# An antibody Fv against a BolA family regulator

A methionine near the end of the first helix marked one edge of the site on the target, a BolA family transcriptional regulator from Enterobacterales. The structures and binding outcomes here were all computed, and none was measured.

Target sequence: MKNSEIQKLLMTSLPLDKVYVDSDDNHHFKIVAIGEIFNKLNYVQKQQLIYQPLAKYISDQTIHAVSIKTYTPKEWSYNKKLM

Starting Fv: VH: QVQLQQSGPELVRPGVSVKISCKGSGYNITSYSMHWVKQSHAESLEWIGVINPRSGLTNYNQKFKDKATMTVDISSSTAYLELARLTSEDSAIYYCARMNPYLWTFDYWGQGTLVTVSS VL: DIVMTQTPKFLLVSAGDKVTITCKASQSIMYYLTWYQQKPGQSPKLLIYYFNNRYTGVPDRFTGSGYGTDFTFTISTVQAEDLAVYFCQQSFDATWTFGGGTKVEIK

Numbering runs sequentially along each chain, without an antibody scheme. Binder residues are labelled VH or VL. Each step was built on and compared with the parent, the best design up to that point.

At the start, CDR-H2 lay against target Met11 and Asp17. CDR-H3 reached target Ile37, Leu41 and Leu49, and shared with VL the helical stretch from target Gln52 to Ser59.

## The first helix and its adjoining loop

Step 1 evaluated VH p.Leu57Glu, which was predicted to bind more strongly than the parent. This CDR-H2 position lay against target Met11 before and after, while VH Asn52 lost its contact with target Thr12. Glutamate's methylenes can cover a methionine while its charged tip stays in water, but the contacts did not explain the gain. The substitution was kept.

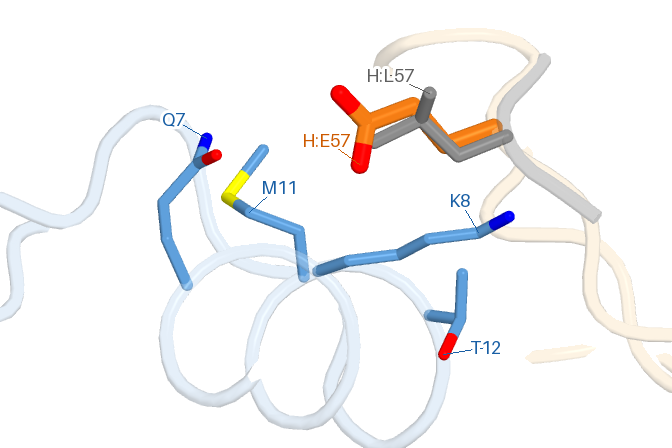
VH p.Leu57Glu near target Gln7, Lys8, Met11 and Thr12, with the old side chain gray, the new one orange and target residues blue. Here and below, any dashes link polar atoms that lie close in one sampled model; the text goes by what most predictions agree on, which may be fewer bonds.

In step 2, the predicted effect of VH p.Ser33Asn was favorable. The CDR-H1 serine had only grazed target Thr12, Ser13 and Pro15. Asparagine hydrogen-bonded to the backbone of target Met11, Thr12 and Leu14 and rested against Pro15, and VH Glu57 gained a hydrogen bond to target Gln7. The longer amide probably reached backbone groups left unpaired where the helix ends. This design became the parent.

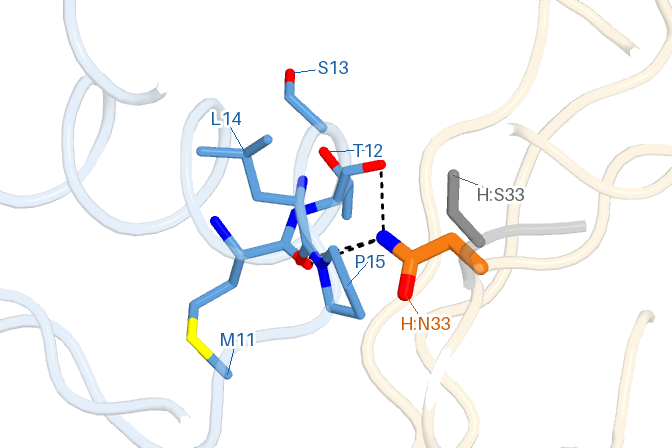
VH p.Ser33Asn beside target Met11 through Pro15.

The complex bearing VH p.Ser55Gly, in step 3, was predicted to be about as tight as the parent's. The marginal contact of this CDR-H2 serine with target Met11 disappeared, and VH Glu57 picked up target Lys8. The serine had apparently contributed little, and the parent stayed unchanged.

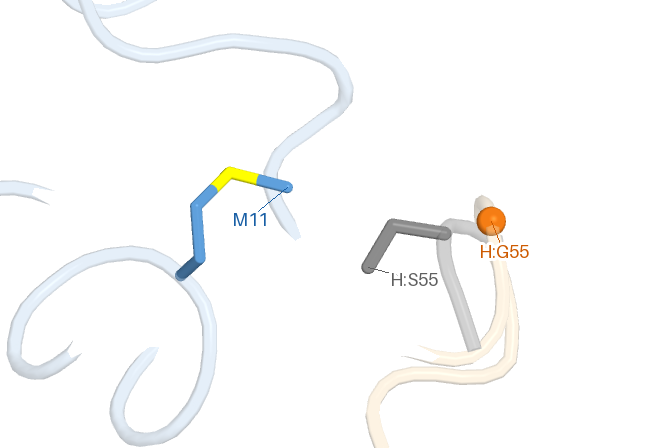
VH p.Ser55Gly near target Met11.

Step 4, VH p.Asn33Glu, gave a far weaker predicted binder than the parent. The variant could not be placed reliably on the target, so its contacts were unknown. Asparagine can donate hydrogen bonds to backbone carbonyls, whereas a carboxylate cannot and would probably be repelled by them. VH Asn33 was retained.

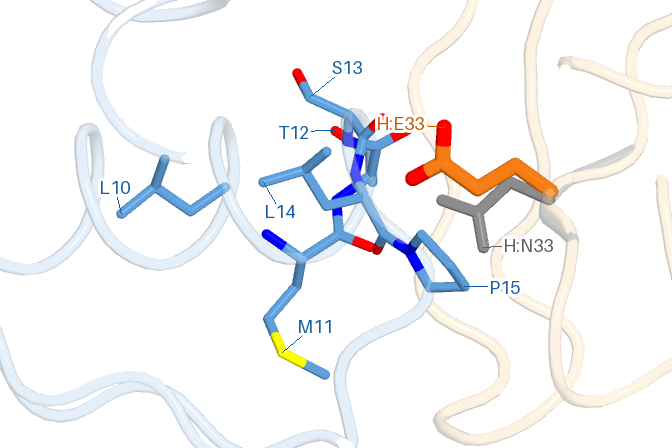
VH p.Asn33Glu, overlaid on the earlier design's pose, beside target Leu10 through Pro15.

Relative to the parent, VH p.Ser31Leu/p.Asn52Ile in step 5 was expected to bind far worse. VH Leu31 traded serine's light touch on target Pro15 for contact with Glu36. In CDR-H2, VH Asn52 had hydrogen-bonded to the backbone of target Met11, Leu14 and Leu16, while isoleucine merely leaned on Thr12. VH Asn33 also lost its backbone bonds, finding target Ser13 instead. Disruption of this polar network was the likely cause, although neither substitution was tested alone. Both were dropped.

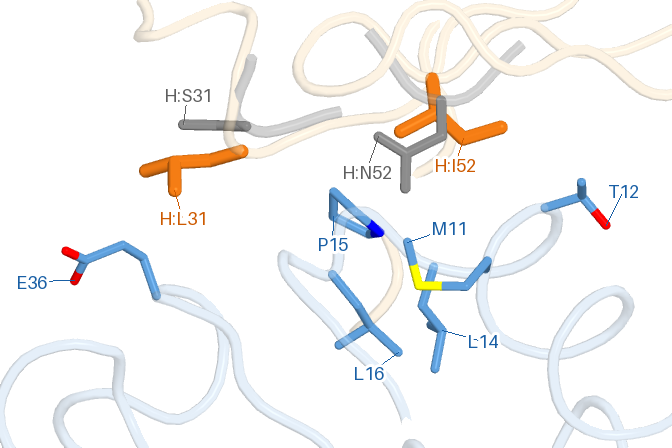
VH p.Ser31Leu/p.Asn52Ile with target Met11, Thr12, Leu14, Pro15, Leu16 and Glu36.

## CDR-L3 and the rim of CDR-H1

For VL p.Phe92Gln in step 6, the predicted binding outlook was negative. The CDR-L3 phenylalanine had covered target Ala55 and Lys56. Glutamine kept only Lys56, and a new contact between VL Tyr32 and target Gln52 did not compensate. A flat ring probably suited the alanine methyl and lysine methylenes better than a flexible amide, and phenylalanine stayed.

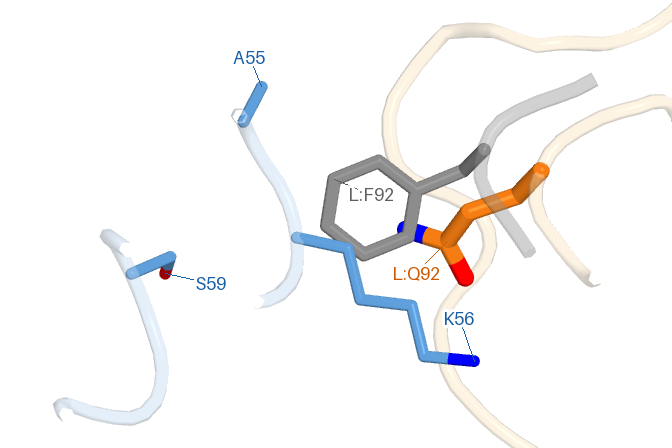
VL p.Phe92Gln near target Ala55, Lys56 and Ser59.

Step 7 evaluated VH p.Tyr32Lys, predicted to bind about as strongly as the parent. Both side chains only brushed target Pro15, suggesting that neither the ring nor the charge mattered much here. The substitution was not adopted.

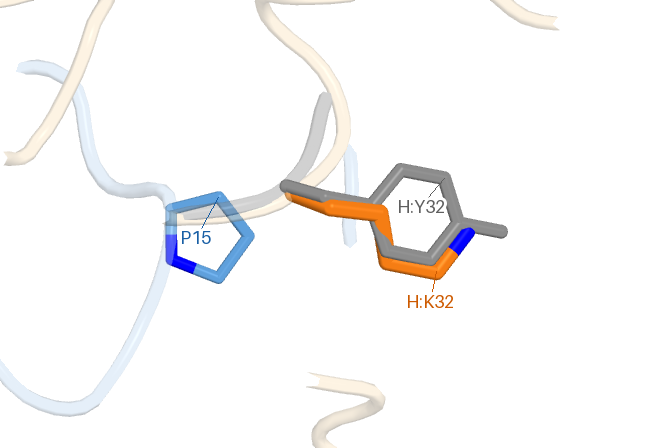
VH p.Tyr32Lys near target Pro15.

The computed effect of VH p.Ser31Arg in step 8 was neutral. Arginine reached target Glu36 in place of serine's faint contact with Pro15, though without a salt bridge, and VH Trp104 gained contact with target Leu14. The parent was retained. This tolerance of a large residue at VH position 31 pointed further toward VH p.Asn52Ile as the problem in step 5.

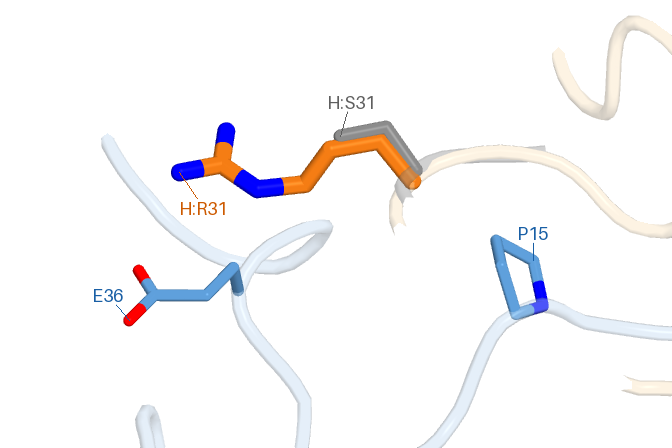
VH p.Ser31Arg with target Pro15 and Glu36.

## CDR-H3 and the contact with target Asp17

In step 9, the complex bearing VH p.Arg54Lys/p.Trp104Arg was predicted to be tighter than the parent's. In CDR-H2, lysine preserved arginine's packing and salt bridge with target Asp17. In CDR-H3, tryptophan had touched target Ser13, Gln52 and Pro53, while arginine kept only Pro53. Elsewhere, the VH Thr58 backbone gained a hydrogen bond to target Lys8, and VL Tyr32 settled against target Gln52. The Fv may have seated better, but neither substitution could be credited separately. Both were carried forward.

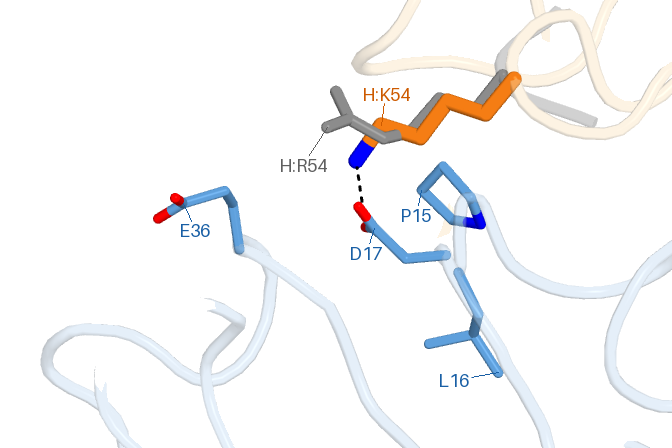
VH p.Arg54Lys with target Pro15, Leu16, Asp17 and Glu36.

Step 10, VH p.Pro101Glu/VL p.Phe92Tyr, gave a much weaker predicted binder than the parent. VH Glu101 kept proline's contacts with target Pro15 and Ile37 and added Leu14. VL Tyr92 covered target Ala55 and Lys56 as phenylalanine had. No lost contact explained the drop. Burying a carboxylate among nonpolar residues was a plausible cost, though the tyrosine could not be excluded. Neither was kept.

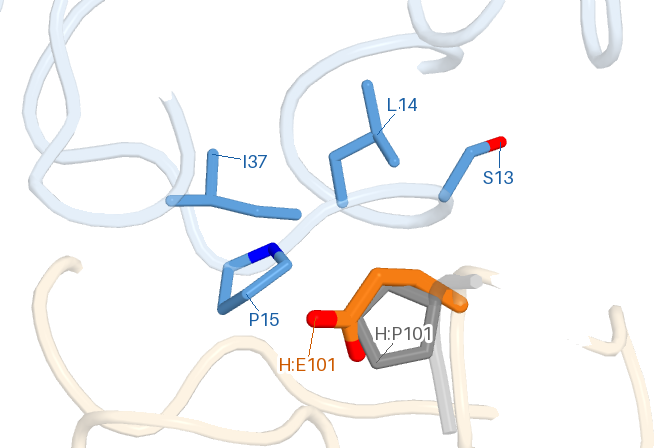
VH p.Pro101Glu with target Ser13, Leu14, Pro15 and Ile37.

Relative to the parent, VH p.Thr105Ser in step 11 was expected to bind about the same. Neither residue at this CDR-H3 position made lasting contact with the target, so losing a methyl probably mattered little. Threonine remained.

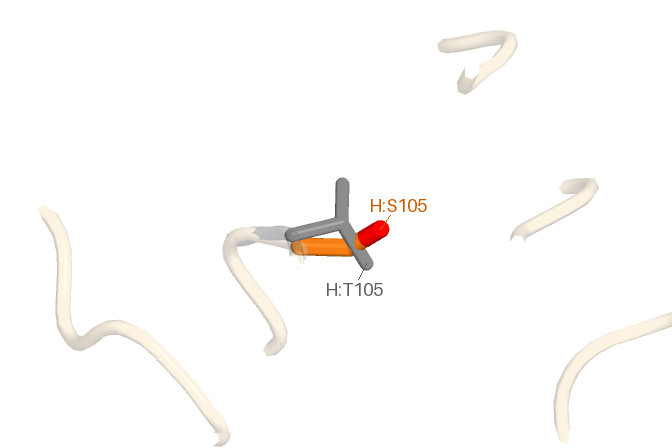
VH p.Thr105Ser, with no target residue close enough to be drawn.

For VH p.Arg104Lys in step 12, the predicted outlook was strongly negative. Arginine had rested on target Pro53. Lysine instead hydrogen-bonded to the backbone of target Gln52, and VL Tyr32 lost its own bond to that backbone. Positive charge alone was evidently insufficient. Arginine, like the earlier tryptophan, offers a flat group that may cover a proline ring better than lysine can. Arginine stayed.

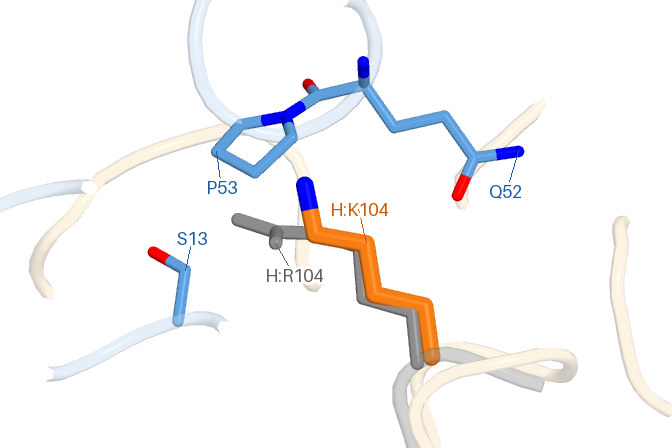
VH p.Arg104Lys with target Ser13, Gln52 and Pro53.

Step 13 evaluated VH p.Pro101Lys, predicted to bind more weakly than the parent. Lysine held on to target Ile37 but gave up Pro15, which VH Asn33 also released, while VH Arg104 gained contact with target Gln52. Together with step 10, this suggested that the nonpolar patch disfavored either charge, or that proline helped to shape CDR-H3. Proline was retained.

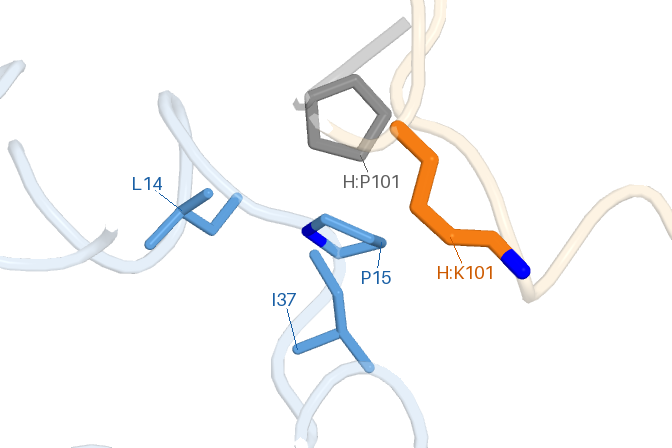
VH p.Pro101Lys with target Leu14, Pro15 and Ile37.

## The edges of the interface

In step 14, the computed effect of VL p.Met30Gln was neutral. The CDR-L1 methionine had no persistent target contact, and glutamine only skimmed target Ala55 and Ser59. VL Tyr32 again lost its bond to the target Gln52 backbone, so that loss alone probably did not explain step 12. The parent stood.

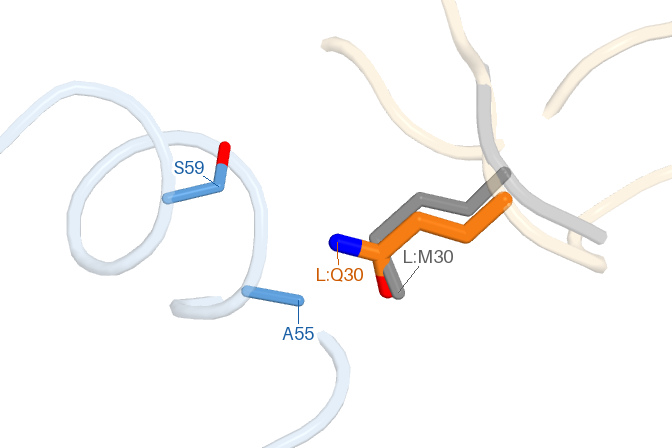
VL p.Met30Gln near target Ala55 and Ser59.

The complex bearing VH p.Tyr32Asn, in step 15, was predicted to differ little from the parent's. Asparagine grazed target Pro15 as tyrosine had, and VH Tyr102 lost contact with target Leu49 at no apparent cost. As in step 7, the position seemed permissive, and it was left as tyrosine.

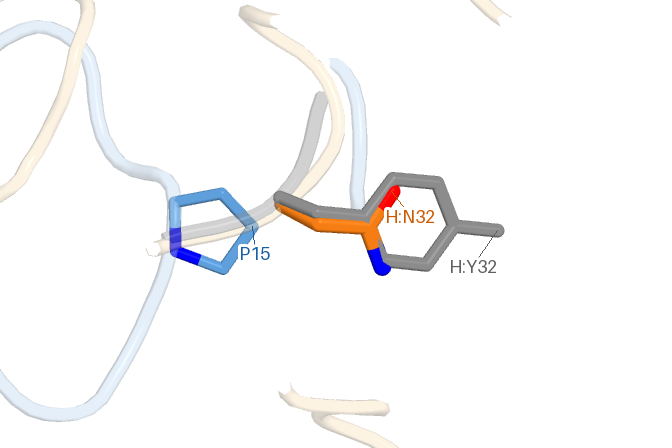
VH p.Tyr32Asn near target Pro15.

Step 16, VH p.Glu57Val/p.Thr58Leu, gave a predicted binder comparable to the parent. VH Val57 gave up the hydrogen bond to target Gln7 but touched Lys8 as well as Met11. VH Leu58 lost the backbone bond to target Lys8, only brushing it and Thr12. VH Asn59 and Met99 gained contacts with target Lys8 and Ser13, respectively, while VH Asn33 lost target Pro15. Added packing may have offset the lost polar bonds. The pair was not adopted.

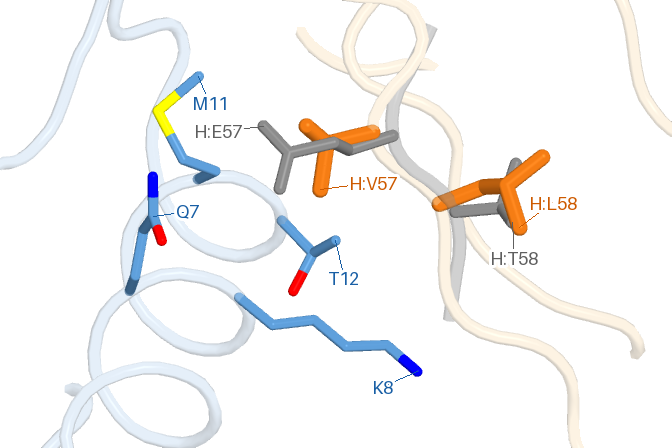
VH p.Glu57Val/p.Thr58Leu with target Gln7, Lys8, Met11 and Thr12.

## What the target wants from a binder

The best design came from step 9 and carried VH p.Ser33Asn/p.Arg54Lys/p.Leu57Glu/p.Trp104Arg. It was predicted to bind far better than the starting Fv, with a confidently modelled interface.

Final Fv: VH: QVQLQQSGPELVRPGVSVKISCKGSGYNITSYNMHWVKQSHAESLEWIGVINPKSGETNYNQKFKDKATMTVDISSSTAYLELARLTSEDSAIYYCARMNPYLRTFDYWGQGTLVTVSS VL: DIVMTQTPKFLLVSAGDKVTITCKASQSIMYYLTWYQQKPGQSPKLLIYYFNNRYTGVPDRFTGSGYGTDFTFTISTVQAEDLAVYFCQQSFDATWTFGGGTKVEIK

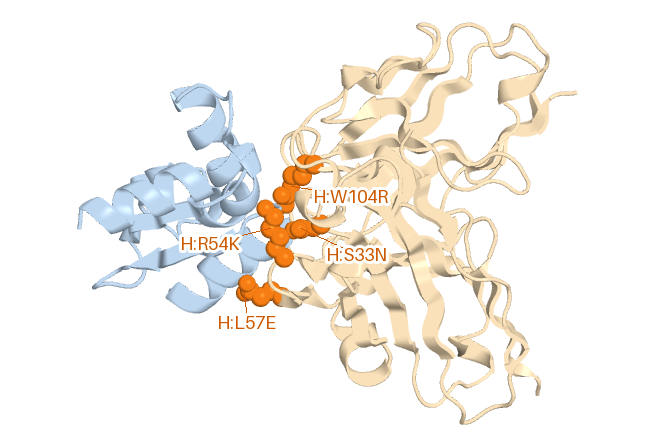
The final complex, with the target pale blue, the binder pale orange and side chains that differ from the start as orange spheres.

The predictions favored neutral amides at VH positions 33 and 52, bonding to the target backbone between Met11 and Leu16. Nearby, they favored glutamate over leucine at VH position 57, although valine was tolerated alongside VH Leu58. A basic residue at VH position 54 paired with target Asp17.

Across the rest of the site, they favored VH Pro101 against target Pro15 and Ile37, VH Arg104 over Pro53, and VL Phe92 across Ala55 and Lys56. Other modelled contacts were never tested by substitution: VH Tyr102 with target Ile37, Leu41 and Leu49, VL Tyr32 and Tyr50 with target Gln52, and the salt bridge from VL Asp93 to target Lys56.

The predictions argued against glutamate at VH position 33, lysine at VH positions 101 and 104, and glutamine at VL position 92. VH Ile52 and VH Glu101 were also suspect, though each was seen only in a pair. Single substitutions at VH positions 31, 32, 55 and 105 and VL position 30 left predicted binding essentially unchanged.